This talk follows a small designed protein, a 75-residue minibinder, against 2-amino-4-hydroxy-6-hydroxymethyldihydropteridine diphosphokinase.

The target sequence: MGVASRRITHLSLGSNLGDREANIRAAVDQLSTELRILQVSSIYETAPLGVVDQPQFFNIALEAETILPPLGLLTRLKEIEEQLGREPSYHWGPRVIDIDIILFGRLHQDTAELVIPHAAMMRRAFVLVPLVEIAPNEVHPVIGLSVSRLLDDVSGRETVRKVKRY

The starting binder, our first parent sequence: QRRRSDAEAYRAYRRRERLFLRIARRIRRAADASGASDSDRYRAFQRYADAVFDHGNPRAVERALSRLLDEFRRQ

Structure prediction before any mutation:
């Protein structure tokens, strides 16, 4: 019998369309109906280097406790994205809100439906900078390095700036 | 039409994500067995991630993996 156990998960939220802060706050409000929000990072903005023809993102990291299994969490995150988004039909345009699972405790899963930890997190300053604010000592379960250690060498960290406290 | 092209690119990208994590455990085991430093670990995973996400073809990824595993055995 599987008794629901409480797990810690780390999410990355981003918005580059409309009122980016309001979109992020609306997503966090929706998440709080099913997750116990433990910590929320400051809001960061990524300043692109070179020529970029897209709006800049606001990004946050969020630590939450959940009883949802990983696939159940993913399903809920997609529902929130759809509820807040107005243009769900294409993947490459600006997004009202993006919500990614970065870590789910020490879980490693690489199925067609679900990839945890987030496969590209070690390469993404806009993920690592907000995450280190709330979870510097969390360890990447596959790589074996802490978030803080990954941040030390990630490319582009200087382009990620704190805009305001949550 | 554009949706089909986008969907194919998305599925290809998802396959690269799974490939990275599936094989990354082998790299981790070799690094652990050799007592690799944090810097050596970071460089190994960075090289492997670059091979997976920048090149993406199976032969390039397999060659990158072989080189990394050989390097750890020599340490």
């Amino acid at each position: 019998m599987g008794v629901a156990s409480r797990r810690i998960t780390h999410l990355s939220l981003g918005s580059n369309l409309g009122d980016r802060e309001a979109n992020i706050r609306a997503a966090v409000d929706q998440l709080s109906t099913e997750l116990r929000i433990l910590q929320v990072s400051s809001i960061y903005e990524t300043a692109p280097l070179g020529v970029v023809d897209q709006p800049q993102f606001f990004n946050i990291a969020l630590e939450a406790e959940t009883i949802l299994p990983p696939l159940g969490l993913l399903t809920r995150l997609k529902e929130i994205e759809e509820q807040l988004g107005r243009e769900p039909s294409y993947h490459w345009g600006p997004r009202v809100i993006d919500i990614d699972i970065i870590l789910f405790g020490r879980l490693h899963q690489d199925t067609a439906e679900l990839v945890i930890p987030h496969a590209a997190m070690m390469r993404r300053a806009f993920v690592l900078v907000p995450l280190v604010e709330i979870a510097p000592n969390e360890v990447h379960p596959v790589i074996g390095l802490s978030v803080s250690r990954l941040l030390d060498d990630v490319s582009g960290r200087e382009t990620v700036r704190k805009v305001k406290r949550y | 039409q554009r949706r089909r092209s986008d969907a194919e690119a998305y599925r290809a990208y998802r396959r690269r994500e799974r490939l990275f994590l599936r094989i990354a455990r082998r790299i981790r085991r070799a690094a652990d067995a050799s007592g690799a430093s944090d810097s050596d670990r970071y460089r190994a995973f960075q090289r492997y991630a670059d091979a997976v996400f920048d090149h993406g073809n199976p032969r390039a990824v397999e060659r990158a993996l072989s080189r990394l595993l050989d390097e750890f055995r020599r340490q």

Every structure here was modelled, and every binding outcome was predicted by scoring those modelled interfaces; nothing was measured.

## Step 1: R18Q and D50Y

The first step combined two mutations. On the binder's helix 1, R18 lay against the target's D110, T111 and A112. On helix 2, D50 formed a salt bridge with the target's R123.

R18Q with D50Y, set against the parent sequence, was predicted to be far worse. The model could not place the variant reliably, so the new contacts can't be read. A likely reason is lost charge: neither glutamine nor tyrosine can replace the salt bridge to R123 or offer a positive charge near D110. The two mutations came together, so the blame can't be divided. The parent sequence stayed as it was.

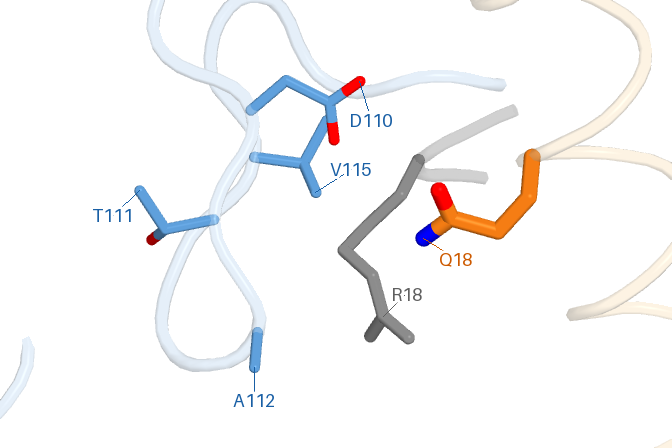
R18Q on the binder, with the old side chain in gray, the new one in orange and the target's D110, T111, A112 and V115 in blue. The close-ups each come from a single predicted structure, whose polar contacts are dashed; a bond that most other predictions lack is treated as absent in the text.

## Step 2: R14Y and R28L

Both mutations were on helix 1. R14 made only glancing contact with the target's T111 through V115. R28 did more: its side chain hydrogen-bonded to the backbone of the target's V142 and rested against I143.

The predicted affinity conferred by R14Y and R28L trailed that of the parent sequence by a wide margin. Again there was no trustworthy placement to examine. Leucine cannot make the side-chain hydrogen bond that R28 made, which may have contributed, but R14Y was never separated from it. Neither mutation was kept.

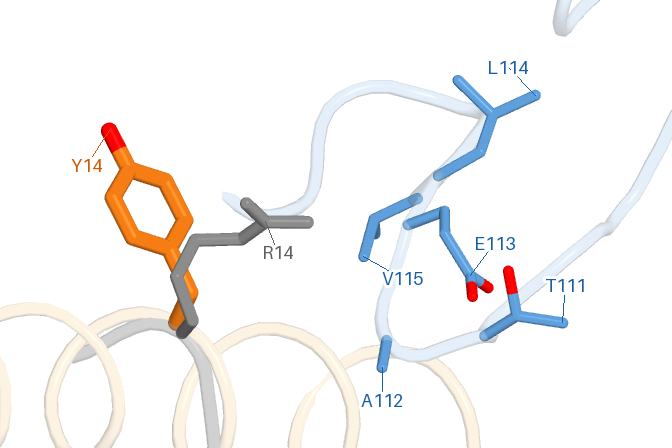
R14Y laid onto the earlier design's pose, with the target's T111, A112, E113, L114 and V115.

## Step 3: E17Y

This step changed a single residue. E17, on helix 1, packed against the target's V115 and A119, two small nonpolar residues.

Against the parent sequence, E17Y was predicted to leave a far poorer binder. The model lost its confident view of the complex, so we can't see where the tyrosine went. Size is the plainest suspect: a bulky aromatic ring may not fit where the glutamate had sat. The parent sequence kept E17.

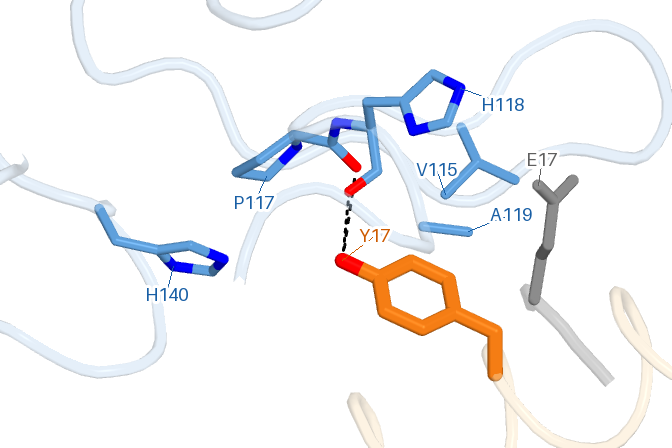
E17Y on the binder, facing the target's V115, P117, H118, A119 and H140.

## Step 4: L21M, A24E and D50Q

Three mutations came at once. L21, on helix 1, packed on the target's H108, V115, P117 and A119. Nearby, A24 just brushed V142. On helix 2, D50 held its salt bridge with the target's R123.

L21M, A24E and D50Q together, compared with the parent sequence, came out far worse in the prediction. No dependable contacts could be read for any of the three. Glutamine is neutral, so the salt bridge to R123 could not survive, and that may be part of the cost. This trio can't tell us how much L21M or A24E mattered. All three were dropped.

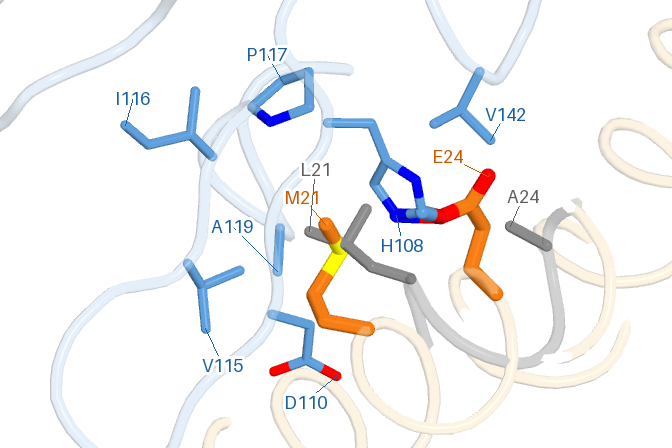
L21M and A24E on helix 1, with the target's H108, D110, V115, I116, P117, A119 and V142.

## Step 5: F53R

Here we had one mutation on helix 2. F53 packed against the target's A119 and R123.

The affinity predicted for F53R fell far below that of the parent sequence. The variant's pose was too uncertain to interpret. Still, the chemistry suggests a reason: arginine would bring a second positive charge close to the target's R123, where the phenylalanine had been neutral. F53 remained in the parent sequence.

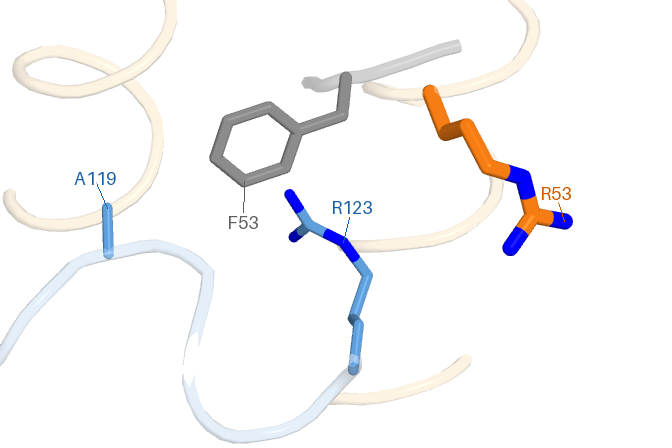
F53R on helix 2, beside the target's A119 and R123.

## Step 6: F45L

Another single mutation on helix 2. F45 packed on the target's M122 and I143, both nonpolar.

Against the parent sequence, F45L was predicted to leave the binder much poorer. The modelled interface was not firm enough to show what the leucine touched. Leucine is also nonpolar, so greasiness alone can't be the issue; the loss of the larger, aromatic side chain is the likelier one. F45 stayed.

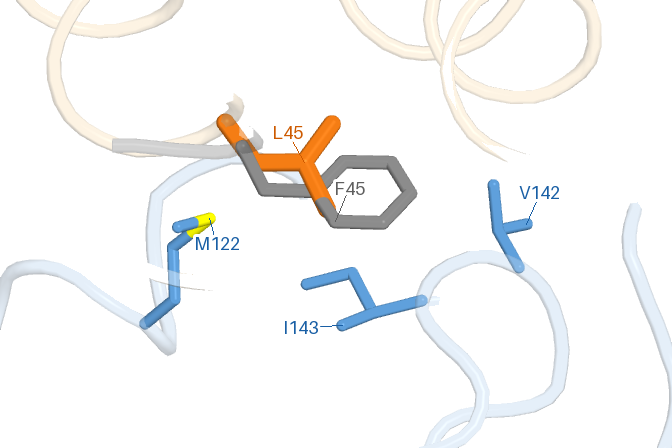
F45L on helix 2, with the target's M122, V142 and I143.

## Step 7: R25V

Back on helix 1, R25 packed against the target's H108 and hydrogen-bonded to it. The mutation replaced it with valine.

R25V, measured against the parent sequence, was predicted to be better. The valine only skimmed H108 and V142, so the design gained despite giving up a hydrogen bond. The listed contacts don't explain that; perhaps the arginine's bond was simply worth little here. R25V was carried forward, and the parent sequence now had valine at 25.

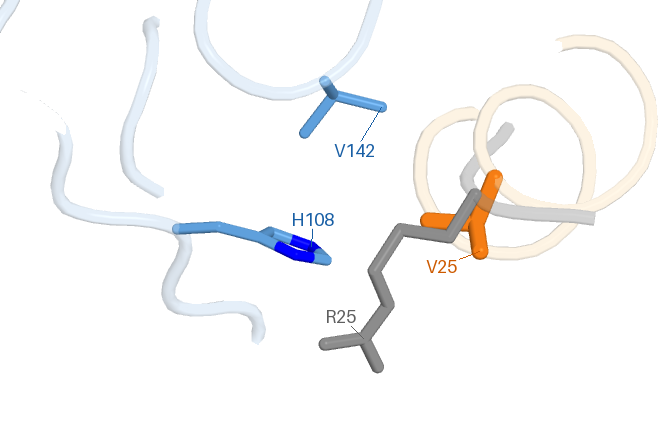
R25V on helix 1, near the target's H108 and V142.

## Step 8: A9G, E17S and V61I

With V25 in place, three more mutations were tried. E17 on helix 1 now packed on the target's A119. A9, also on helix 1, and V61, on helix 3, had no steady contact with the target.

The affinity conferred by A9G, E17S and V61I was predicted to exceed that of the parent sequence. S17 packed on V115 instead of A119, and the unchanged L21 gained packing on the target's H108. Positions 9 and 61 still made no steady contact. A small serine may sit more easily here than a large side chain, which would fit the earlier tyrosine result, but the three mutations were not tested apart. All three joined the parent sequence.

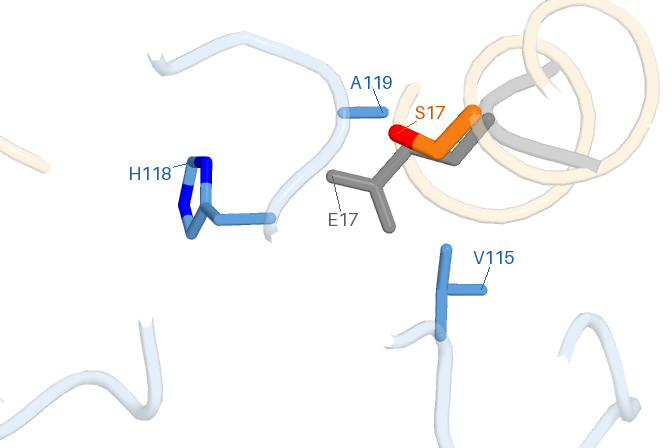
E17S on helix 1, with the target's V115, H118 and A119.

## Step 9: D38N and F45Y

Both mutations were on helix 2. D38 packed on the target's L145 and R149, while F45 packed on M122 and I143.

Against the parent sequence, D38N with F45Y was predicted to leave a far poorer binder. The contacts of the new residues could not be resolved. Tyrosine keeps the aromatic ring but adds a polar hydroxyl, which may be unwelcome beside M122 and I143. D38N also removed a negative charge near R149, and the pair was not split. Both original residues were retained.

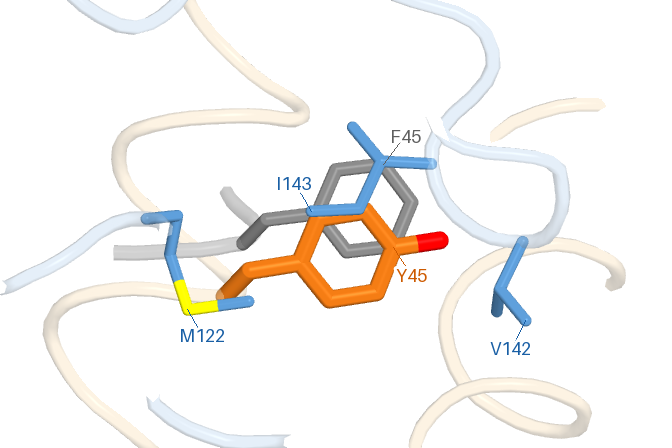
F45Y on helix 2, with the target's M122, V142 and I143.

## Step 10: L21M and Y42M

This step put methionine at two positions. L21 packed on the target's H108, V115, P117, A119 and V142. On helix 2, Y42 packed on M122, L145, L150 and D153, and its side chain hydrogen-bonded to the backbone of D153 and V154.

L21M plus Y42M, versus the parent sequence, was predicted to be better. M21 kept everything but H108; M42 kept L145, L150 and D153 but lost the hydrogen bonds. Elsewhere, R18 gained a salt bridge with the target's D110, and F20 and Q46 now packed on M122. In exchange, D38 and S39 lost contact with R149, and R41 with L145. Methionine is flexible and nonpolar, which may suit these largely greasy surroundings, though credit can't be assigned to either mutation. Both were carried forward.

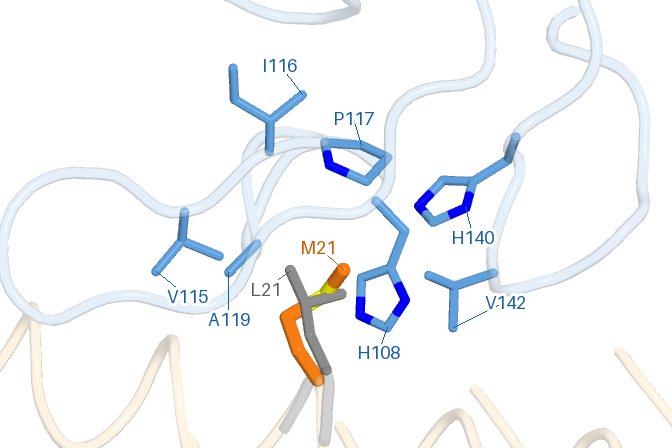
L21M on helix 1, with the target's H108, V115, I116, P117, A119, H140 and V142.

## Step 11: A7E, A49S and R63A

Of these three, only A49, on helix 2, touched the target, packing on R123. A7 on helix 1 and R63 on helix 3 had no steady contact.

The predicted affinity of A7E, A49S and R63A about equalled that of the parent sequence. S49 still packed on R123, and the other two positions still touched nothing steadily. Serine is nearly as small as alanine, so little may have changed at the interface. The parent sequence was left alone.

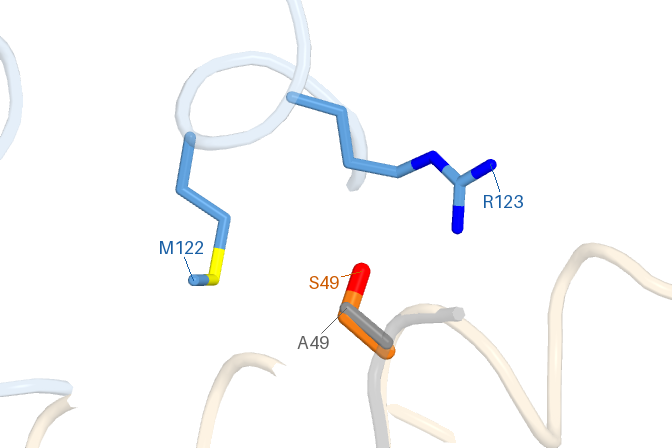
A49S on helix 2, with the target's M122 and R123.

## Step 12: D6P, M42L and A49S

A49S returned with two companions. M42 packed on the target's L145, L150 and D153, and A49 on R123. D6, on helix 1, had no steady contact.

Against the parent sequence, this trio was predicted to leave the binder about unchanged. L42 packed on L145 and R149, and S49 reached M122 as well as R123. F20 moved its packing from M122 to A119, and R2 came near the target's R124, a pairing of like charges. Leucine and methionine are both nonpolar, which may be why the swap mattered so little. None of the three was adopted.

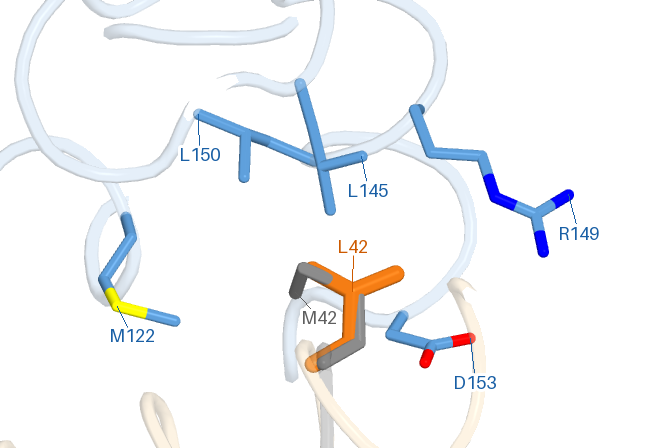
M42L on helix 2, with the target's M122, L145, R149, L150 and D153.

## Step 13: D6P and A49S

This was the previous set without M42L. As before, D6 had no steady contact, and A49 packed on the target's R123.

D6P with A49S, compared with the parent sequence, was predicted to be about equivalent. P6 now grazed S89 and Y90, S49 stayed on R123, and F53 lost its packing on A120. These shifts were small, and the contacts offer no stronger explanation. With or without leucine at 42, then, the prediction was much the same. The parent sequence did not change.

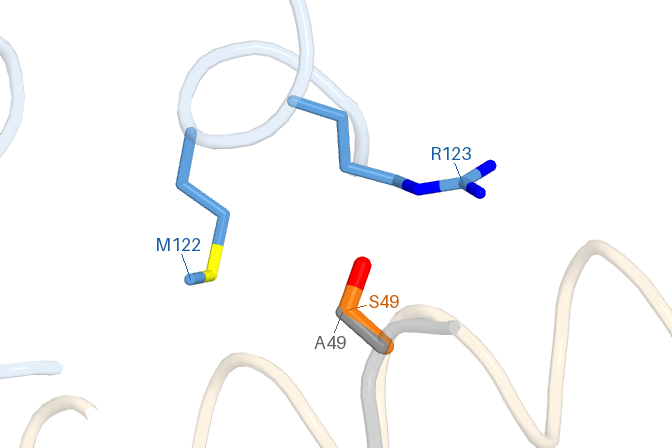
A49S on helix 2 in the D6P background, with the target's M122 and R123.

## Step 14: R18F and F53W

Two contact residues changed together. R18 packed on the target's D110, T111 and A112 and held the salt bridge with D110. F53 packed on A119, A120 and R123.

The affinity conferred by R18F and F53W was predicted to trail far behind that of the parent sequence. This time the contacts were readable. F18 still packed on D110 and T111 but lost A112 and the salt bridge, while W53 touched the same three residues as before. S17 also lost V115, and F20 lost M122. The missing charge opposite D110 is a reasonable suspect, but tryptophan's extra bulk can't be cleared. Both mutations were set aside.

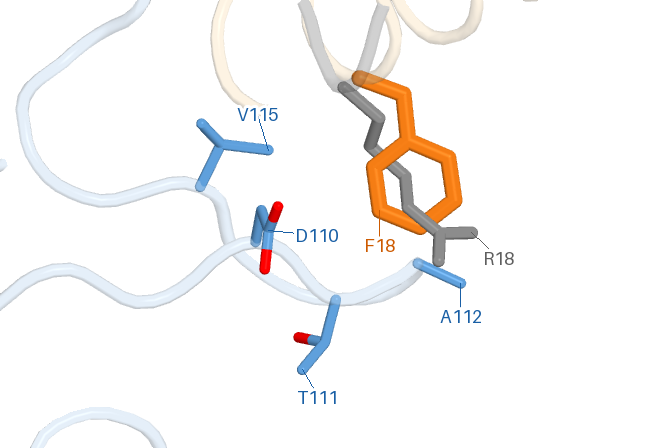
R18F on helix 1, with the target's D110, T111, A112 and V115.

## Step 15: A7E and Q46K

A7 had no steady contact. Q46, on helix 2, packed on the target's M122, and its side chain hydrogen-bonded to the backbone of D153.

Against the parent sequence, A7E with Q46K was predicted to leave an essentially unchanged binder. K46 gave up both contacts and formed a hydrogen bond to the target's S155. Another polar, flexible side chain may have found a comparable partner. The parent sequence stood.

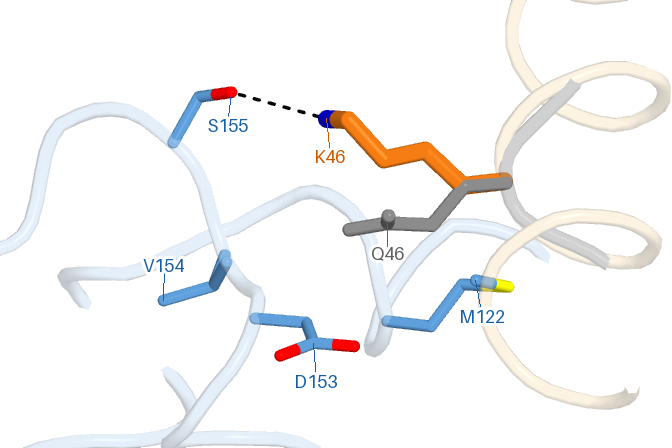
Q46K on helix 2, with the target's M122, D153, V154 and S155.

## Where the design ended

The best design overall was the parent sequence set at step 10. It carried A9G, E17S, L21M, R25V, Y42M and V61I, and was predicted to bind far better than the starting design.

The final sequence: QRRRSDAEGYRAYRRRSRLFMRIAVRIRRAADASGASDSDRMRAFQRYADAVFDHGNPRAIERALSRLLDEFRRQ

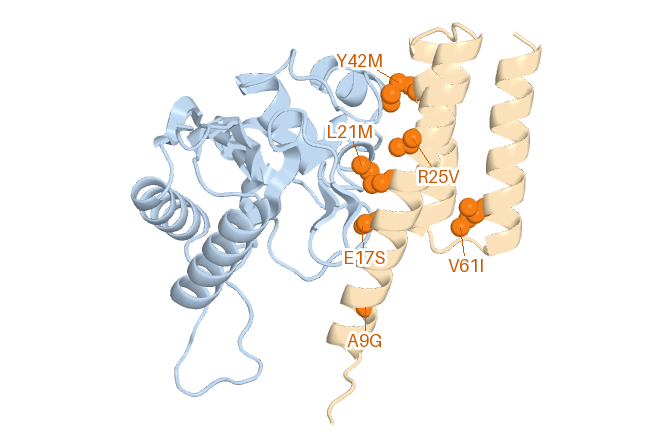
The whole final complex, with the target in pale blue, the binder in pale orange and the side chains that differ from the start as orange spheres.

## What this target wants from a binder

On helix 1, the predictions favor a small residue at 17, near V115 and A119; tyrosine there was far worse on its own. They favor a nonpolar side chain at 21, where leucine and methionine both appeared in good designs, and valine over arginine at 25. Arginine at 18, opposite D110, looks valuable, and so does arginine at 28, reaching the V142 backbone, though both were only ever changed alongside other residues.

On helix 2, the predictions favor phenylalanine at 45, against M122 and I143. Leucine alone was far worse, and tyrosine failed in company with D38N. Position 42 suits methionine or leucine near L145. Position 49 accepts alanine or serine, and 46 seems tolerant.

Around the target's R123, the predictions favor phenylalanine at 53 and warn against a positive charge there. Aspartate at 50 should probably stay, since both sets that neutralized it did far worse. D54 makes a salt bridge to R123 too, but it was never tested.